# Side-chain swaps in a minibinder against a Paenibacillus larvae protein

The target is the ricin B lectin domain-containing protein from Paenibacillus larvae.

Target sequence: MYQIVTALNDTSVVDLNRSDNEVTLWSNHGGDNQKWKFVYNRDKTAYQIKSVSDKNLVLAWNAIPNSKQVFATPNQYKEEHYWILEECKDGYYIIKNKKDPTLVLDVTDSKTANGTKIKVHPQHPPTEAIWNINAQKFKLRSVW

Starting binder sequence: QNLTPEEEAAAYASRIMNASSEQEAREVASKLTIPQLIRVNAALAAQGAGDSQVDVVNLEMNPDDEEEDAEDRRQRRQQ

Folding the sequences together gives this model.
């Protein structure tokens, strides 16, 4: 099982709010709602990212027109329920949505405050400001 | 030897695909770091590996999921 750690500060993690299944950034407290399992699918060449706190919930993009919403939802094996891990040279990952790989996990407005929403956003070009680039980079930290 | 990470992953994927048993494949995967396992998954897909080889790597990445992964494998085989 893994924590998904933002490059913005290398300490805050992707957190599932169990009350509403919203996905936000939060300071690390080691709870199961901050732990994820990465399960590879050969045919899709992509991962499902399953909540440790509820094995039926997967990280998903709400793929309705104009939505950038990311949330946890019961697994329906839709393409928007799968994620492609692109390794960066510095050991971080860009986490792209399988349904639309131009959209990647993004920490809204590059803020690290608790409760900051995780969304999808078009991947930033390498000439973008470093804090906006780092809002789209994550490290996988194994936890037992 | 000066293999790139991609060449190293391809070599590990080949060893997993050519393993004579699940135990042998598990032993190869069990020595790898998480970044190595992620690269091996991509190499297995590129080399045309079946579900059984990918299941070995998924078990190493998610050791607490053995019971769930076994059920998912049974469902895939019934399709």
């Amino acid at each position: 099982m893994y924590q998904i750690v933002t490059a913005l500060n290398d300490t805050s993690v992707v957190d599932l709010n169990r009350s509403d299944n919203e996905v936000t950034l939060w300071s690390n407290h080691g709870g199961d709602n901050q732990k994820w399992k990465f399960v590879y699918n050969r045919d899709k060449t992509a991962y499902q990212i399953k909540s440790v706190s509820d094995k039926n919930l997967v990280l998903a993009w709400n793929a309705i027109p104009n939505s950038k919403q990311v949330f946890a939802t019961p697994n329906q094996y839709k393409e928007e329920h799968y994620w492609i891990l692109e390794e960066c040279k510095d050991g971080y990952y860009i986490i792209k949505n399988k349904k639309d790989p131009t959209l990647v996990l993004d920490v809204t407005d590059s803020k690290t405050a608790n409760g900051t929403k995780i969304k999808v956003h078009p991947q930033h070009p390498p000439t973008e400001a470093i804090w906006n680039i780092n809002a789209q980079k994550f490290k996988l930290r194994s936890v037992w | 030897q000066n293999l790139t990470p991609e060449e190293e992953a391809a070599a590990y994927a080949s060893r997993i695909m050519n393993a004579s048993s699940e135990q042998e494949a598990r032993e190869v995967a069990s020595k790898l770091t998480i970044p190595q396992l992620i690269r091996v998954n991509a190499a297995l897909a590129a080399q045309g590996a079946g579900d059984s080889q990918v299941d070995v790597v998924n078990l190493e990445m998610n050791p607490d999921d053995e019971e769930e992964d076994a059920e998912d494998r049974r469902q895939r085989r019934q399709q």

Every structure and outcome here is a computed view of the interface, not a laboratory measurement.

## Candidate 1: M61E

Introduced into this binder, M61E is predicted to impair binding severely. In the starting design, M61 on helix 4 rests against target Y47 and makes a backbone hydrogen bond to target Y2. With glutamate, no reliable complex emerges, so there are no new contacts to inspect. A likely cause is the cost of stripping water from a charge placed against an aromatic ring. The starting design remains the incumbent, our best so far.

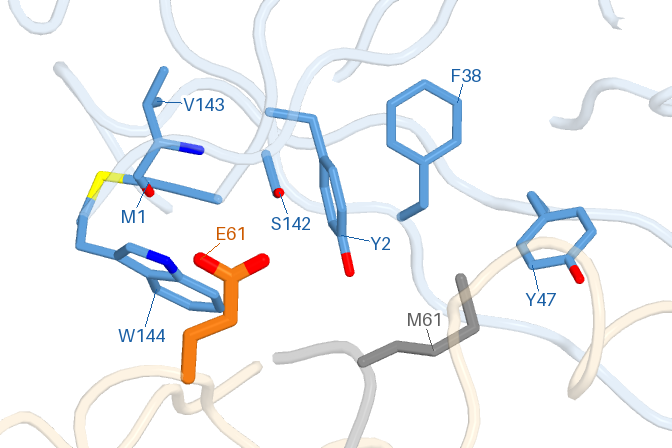
M61E is overlaid on the earlier pose, with the old side chain gray, the new one orange and target residues, including M1, Y2 and Y47, blue. Throughout, dashed lines are the polar contacts of just the one model drawn; only those that persist from model to model count as bonds in the text.

## Candidate 2: D72E

The predicted affinity of D72E shows no real departure from the incumbent. Binder D72, on helix 5, has no stable partner, whereas the longer glutamate forms a salt bridge with target K50. Exposed ion pairs compete with water, which may be why this one adds so little. The swap is not kept.

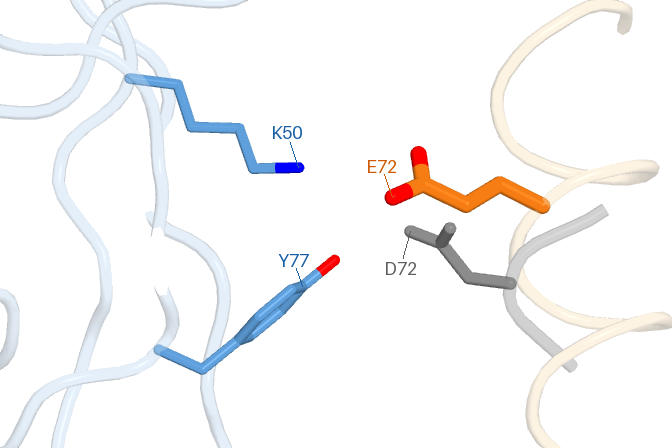
D72E is shown with target K50 and Y77.

## Candidate 3: I34T

Modelling I34T against the target places it above the incumbent. Isoleucine at this helix 3 position simply leans on target Y2. Threonine keeps that contact and adds a hydrogen bond to the same residue.

Binder M61 also shifts, trading its hydrogen bond to Y2 for packing against it and a backbone-to-backbone bond with target M1, while binder N62 settles against target K37. A small polar side chain seems to let this region seat better. I34T is carried forward.

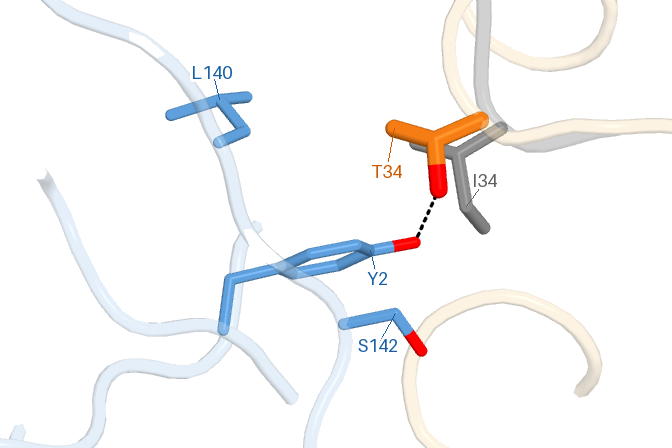
I34T is shown with target Y2, L140 and S142.

## Candidate 4: D65S

We examine binding for D65S, and the computed result is a large loss relative to the incumbent. The binder's loop residue D65 lies against target K37 and forms a salt bridge with it. Serine is shorter and neutral, and the variant cannot be placed on the target with confidence. This version of the binder appears to depend on that charge pair, and the incumbent stays.

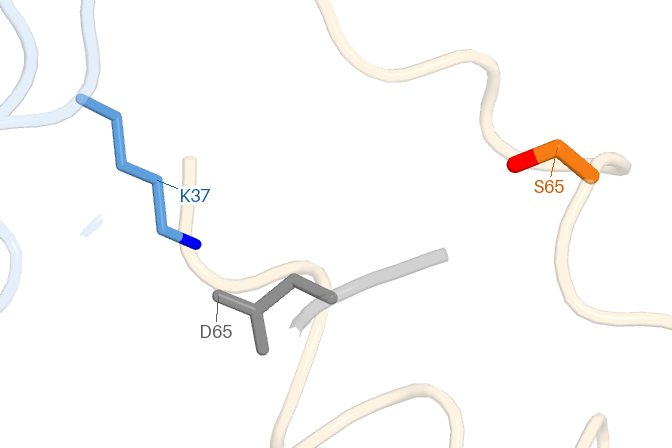
D65S is overlaid on the earlier pose beside target K37.

## Candidate 5: I38E + Q79V

We look next at I38E + Q79V, and the predicted call is much weaker binding. Binder I38, on helix 3, nestles against target L85 and Y93, while the binder's terminal Q79 has no lasting contact. The variant finds no dependable binding mode. A carboxylate on that hydrophobic patch is a plausible problem, but the two swaps are not tested separately. Neither is kept.

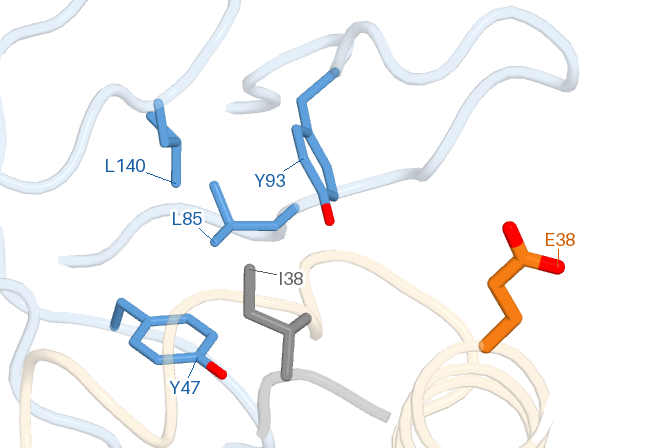
I38E is overlaid on the earlier pose among target Y47, L85, Y93 and L140.

## Candidate 6: R76K + Q79M

Introduced together, R76K + Q79M have essentially no predicted effect on binding. On helix 5, K76 meets target Y77 where arginine had no regular partner, and binder position 79 stays unengaged. Binder D64 also gains contact with target M1, and binder D69 pairs with target K37. More contacts need not mean a better design, and the incumbent is unchanged.

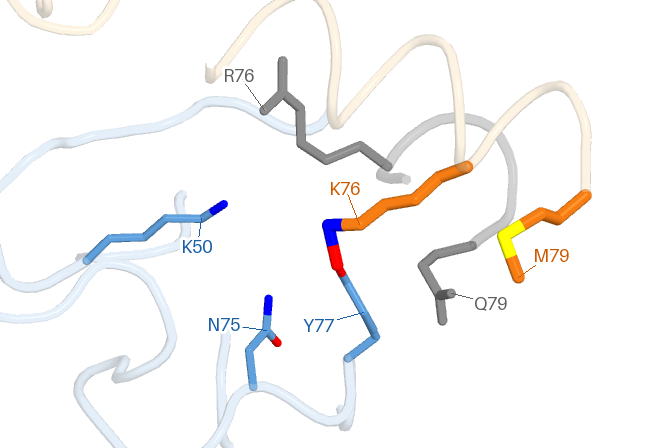
R76K + Q79M is shown near target K50, N75 and Y77, with the old binder overlaid on the new pose.

## Candidate 7: D64G + D69L

The expected affinity of D64G + D69L is an improvement over the incumbent. Binder D64, in a loop, only grazes target M1 and W144, and glycine gives up even that. On helix 5, the unengaged D69 becomes a leucine that sits against target V39. Binder A45 and R76 gain contacts with target R42 and Y77, respectively.

Leucine suits valine's nonpolar surface, and glycine may let the loop bend more freely, but we cannot divide the credit. Both swaps are carried forward.

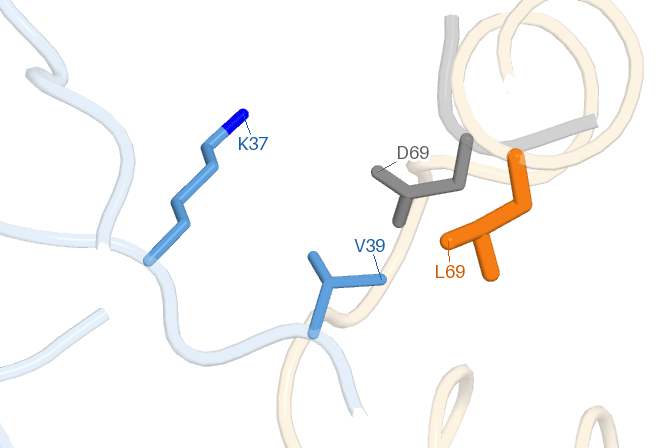
D69L is shown with target K37 and V39.

## Candidate 8: A11L + E68D

The prediction for A11L + E68D places it about level with the incumbent. Binder position 11, on helix 1, makes no consistent target contact as either residue. On helix 5, shortening E68 to aspartate moves its salt bridge from target K37 to target K55, apparently an even exchange. Neither swap is kept.

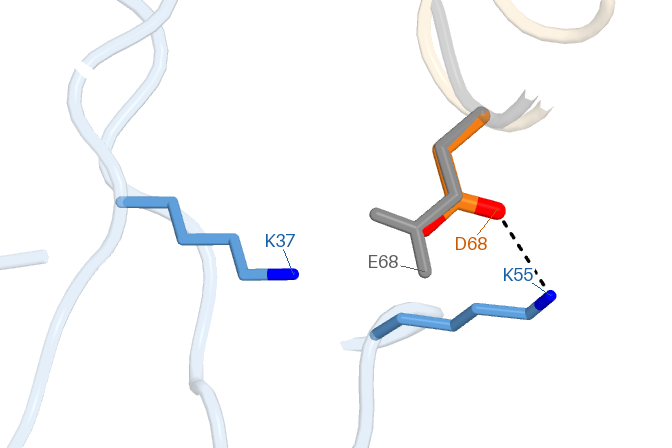
E68D is shown with target K37 and K55.

## Candidate 9: D65S

We examine D65S again, now on the current incumbent, and the result is a gain in predicted binding. Serine replaces aspartate's packing and salt bridge at target K37 with a hydrogen bond, and binder T34 picks up contact with target L140.

The same swap fares very badly in candidate 4, and the backgrounds differ only by D64G + D69L. With binder L69 on target V39 and binder E68 available to pair with K37, the charge at position 65 may have become dispensable. A swap's effect depends on its neighbours. D65S is carried forward.

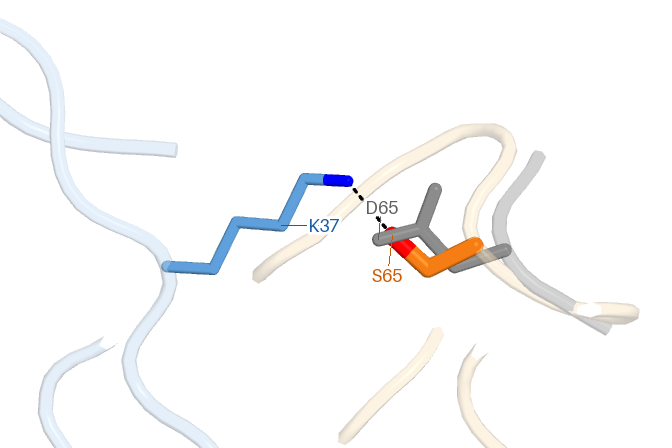
D65S is shown with target K37.

## Candidate 10: T34Y + N41L

For T34Y + N41L, both on helix 3, the predicted call is sharply reduced binding. Tyrosine spreads across target Y2, Y93 and L140 and bonds to the L140 backbone, but loses threonine's hydrogen bond to Y2. Leucine touches target Y40 and Y47, but cannot reproduce asparagine's hydrogen bond to Y47.

Elsewhere, binder A45, V54 and M61 lose contacts with target R42, Y40 and M1, respectively. The new local packing may come at the expense of the wider fit, though either swap could be responsible. The incumbent stands.

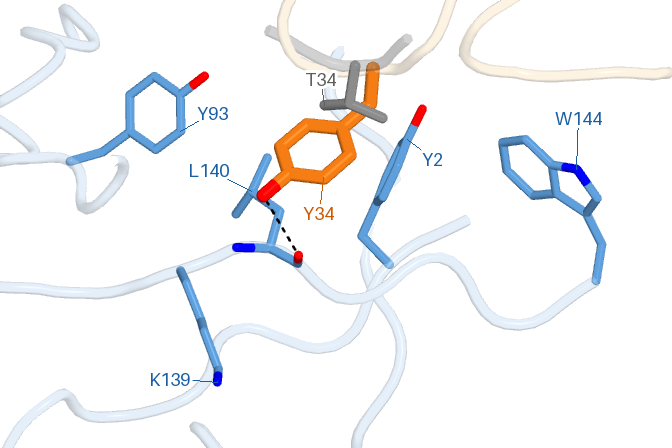
T34Y is shown with target residues including Y2, Y93 and L140.

## Candidate 11: G50T

Introduced into this binder, G50T improves modelled binding. This loop position only brushes target R42, whether as glycine or threonine, so its own contacts do not explain the gain. The neighbouring binder D51 now lies against R42, and perhaps the less flexible threonine helps hold it there. G50T joins the incumbent.

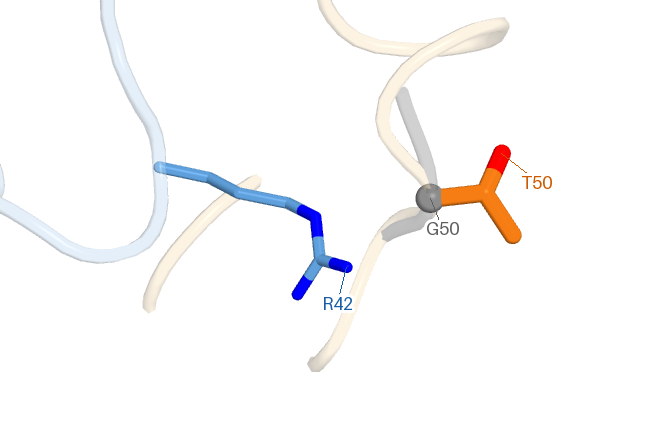
G50T is shown with target R42.

## Candidate 12: P63K + L69P

The predicted affinity of P63K + L69P marks a steep decline from the incumbent. In the binder's loop, lysine rests on target W144 as P63 did. Proline at 69, however, gives up leucine's contact with target V39. Binder E68 loses its salt bridge to target K37, and binder D72 its hydrogen bond to target Y77.

New contacts from binder M61 to target Y2 and binder E67 to target K55 do not compensate. Proline lacks a backbone NH and may distort helix 5, although its effect is not isolated. Neither swap is kept.

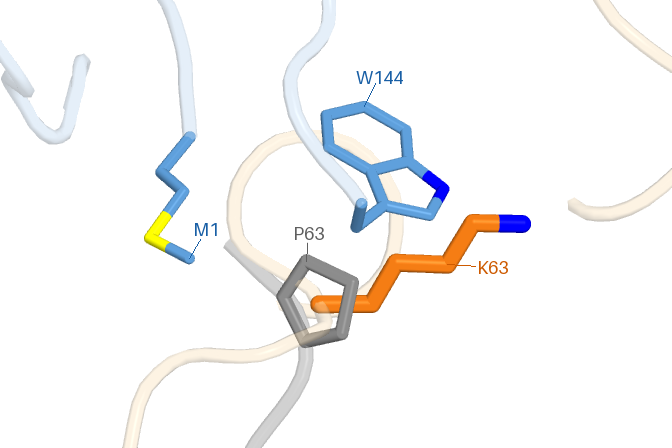
P63K is shown with target M1 and W144.

## Candidate 13: A49Y + N62W

Modelling A49Y + N62W, both in binder loops, places the pair far below the incumbent. A49 makes a backbone hydrogen bond to target R42, whereas tyrosine hardly reaches that residue. Tryptophan at 62 covers target K37 and V39, but forfeits asparagine's hydrogen bond to the backbone of target F38.

Binder D51 also loses its packing and salt bridge with R42, and binder A45 leaves target Y40. Bulk at one or both sites probably displaces well-aligned polar contacts. We keep the incumbent.

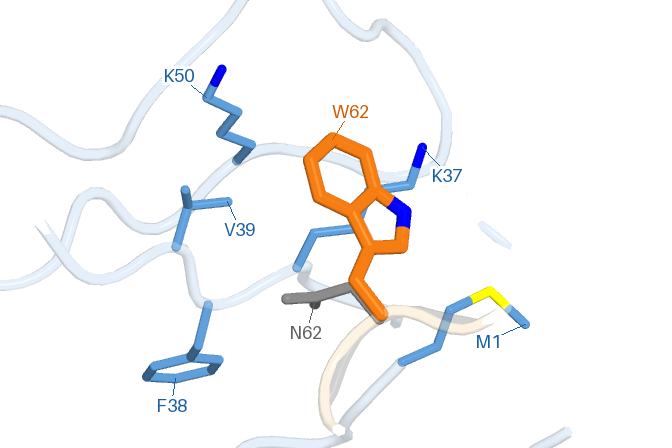
N62W is shown with target residues including K37, F38 and V39.

## Candidate 14: T34W

We examine binding for T34W, and the computed result is a loss relative to the incumbent. Tryptophan contacts target Y2, Y93 and L140, but lacks threonine's hydrogen bond to Y2. Gains that came with I34T also disappear: binder M61's backbone bond to target M1, and binder N62's contact with target K37. Taken with isoleucine and tyrosine, this suggests that the site prefers a small residue able to bond to Y2. T34 stays.

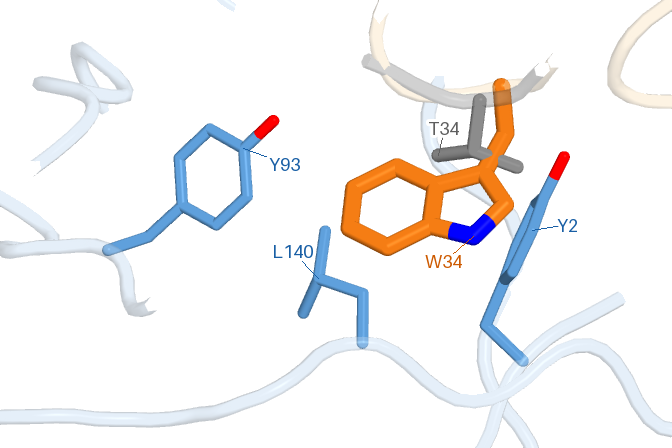
T34W is shown with target Y2, Y93 and L140.

## Candidate 15: N41W

We turn to N41W, and the predicted call is greatly reduced binding. Like leucine earlier, tryptophan lies against target Y40 and Y47 without asparagine's hydrogen bond to Y47. Binder A45 and D51 no longer pack against target R42, and binder M61 comes away from Y47. Both replacements are consistent with a need for a compact hydrogen-bonding residue here. N41 stays.

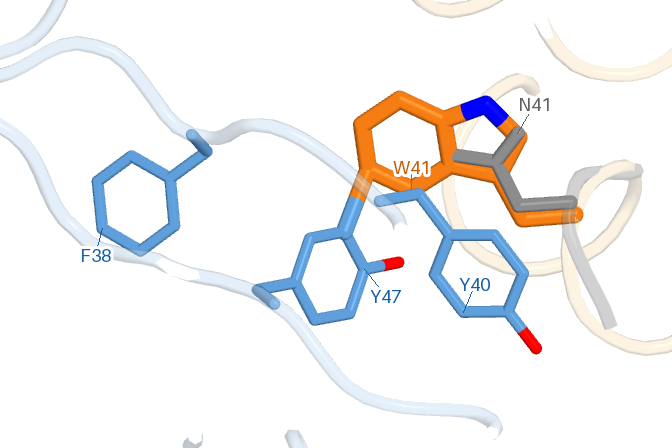
N41W is shown with target F38, Y40 and Y47.

## Candidate 16: Q75R

Introduced into this binder, Q75R leaves predicted binding about the same. Glutamine on helix 5 already rests on target Y77. Arginine keeps that contact and adds hydrogen bonds to Y77 and to the backbone of target N75. The cost of ordering a long, flexible side chain may offset them. The swap is not kept.

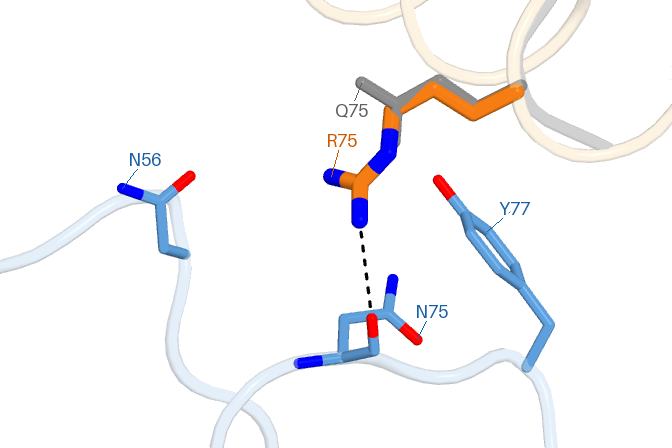
Q75R is shown with target N56, N75 and Y77.

## The resulting design

The best design overall is candidate 11, which carries I34T + G50T + D64G + D65S + D69L. It ranks far above the start in predicted binding, and its interface is modelled with confidence.

Final binder sequence: QNLTPEEEAAAYASRIMNASSEQEAREVASKLTTPQLIRVNAALAAQGATDSQVDVVNLEMNPGSEEELAEDRRQRRQQ

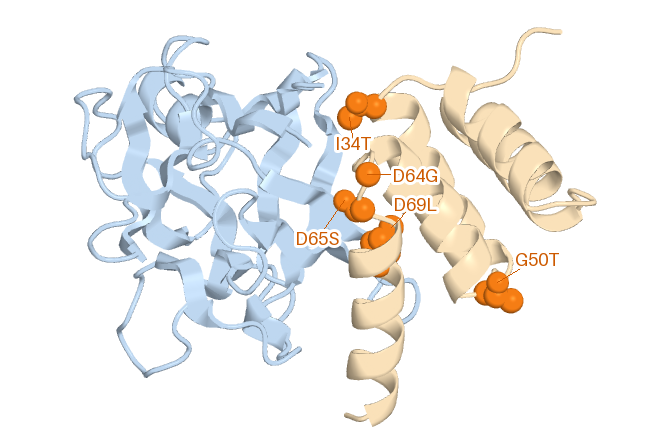
The whole complex shows the target in pale blue and the binder in pale orange, with side chains that differ from the start as orange spheres.

## What this target wants from a binder

The predictions favor an interface built on binder helices 3 and 4. Nonpolar side chains cover the target's hydrophobic and aromatic surfaces: I38 on target L85 and Y93, A45 and V54 on target Y40, and M61 on target Y2 and Y47. Compact polar residues supply hydrogen bonds: T34 to target Y2, N41 to target Y47, and N58 and N62 to the target backbone at Y40 and F38.

Around this core, the predictions favor complementary charges. Binder R39 pairs with target E87, and binder D51 with target R42, which also bonds to the backbone of binder A49. On helix 5, E68 and D72 meet the target's K37 and K50 patch, L69 covers target V39, and the binder's last residues gather around target Y77. In the binder's loops, threonine is favored at 50, and serine at 65 only alongside G64 and L69.

The predictions argue against an acid at binder position 61 and large aromatics at 34 or 41. Paired swaps also cast suspicion on an acid at 38, bulk at 49 or 62, and proline at 69. Extra polar contacts along helix 5 bring little predicted benefit, so preserving the core's fit and hydrogen bonds comes first.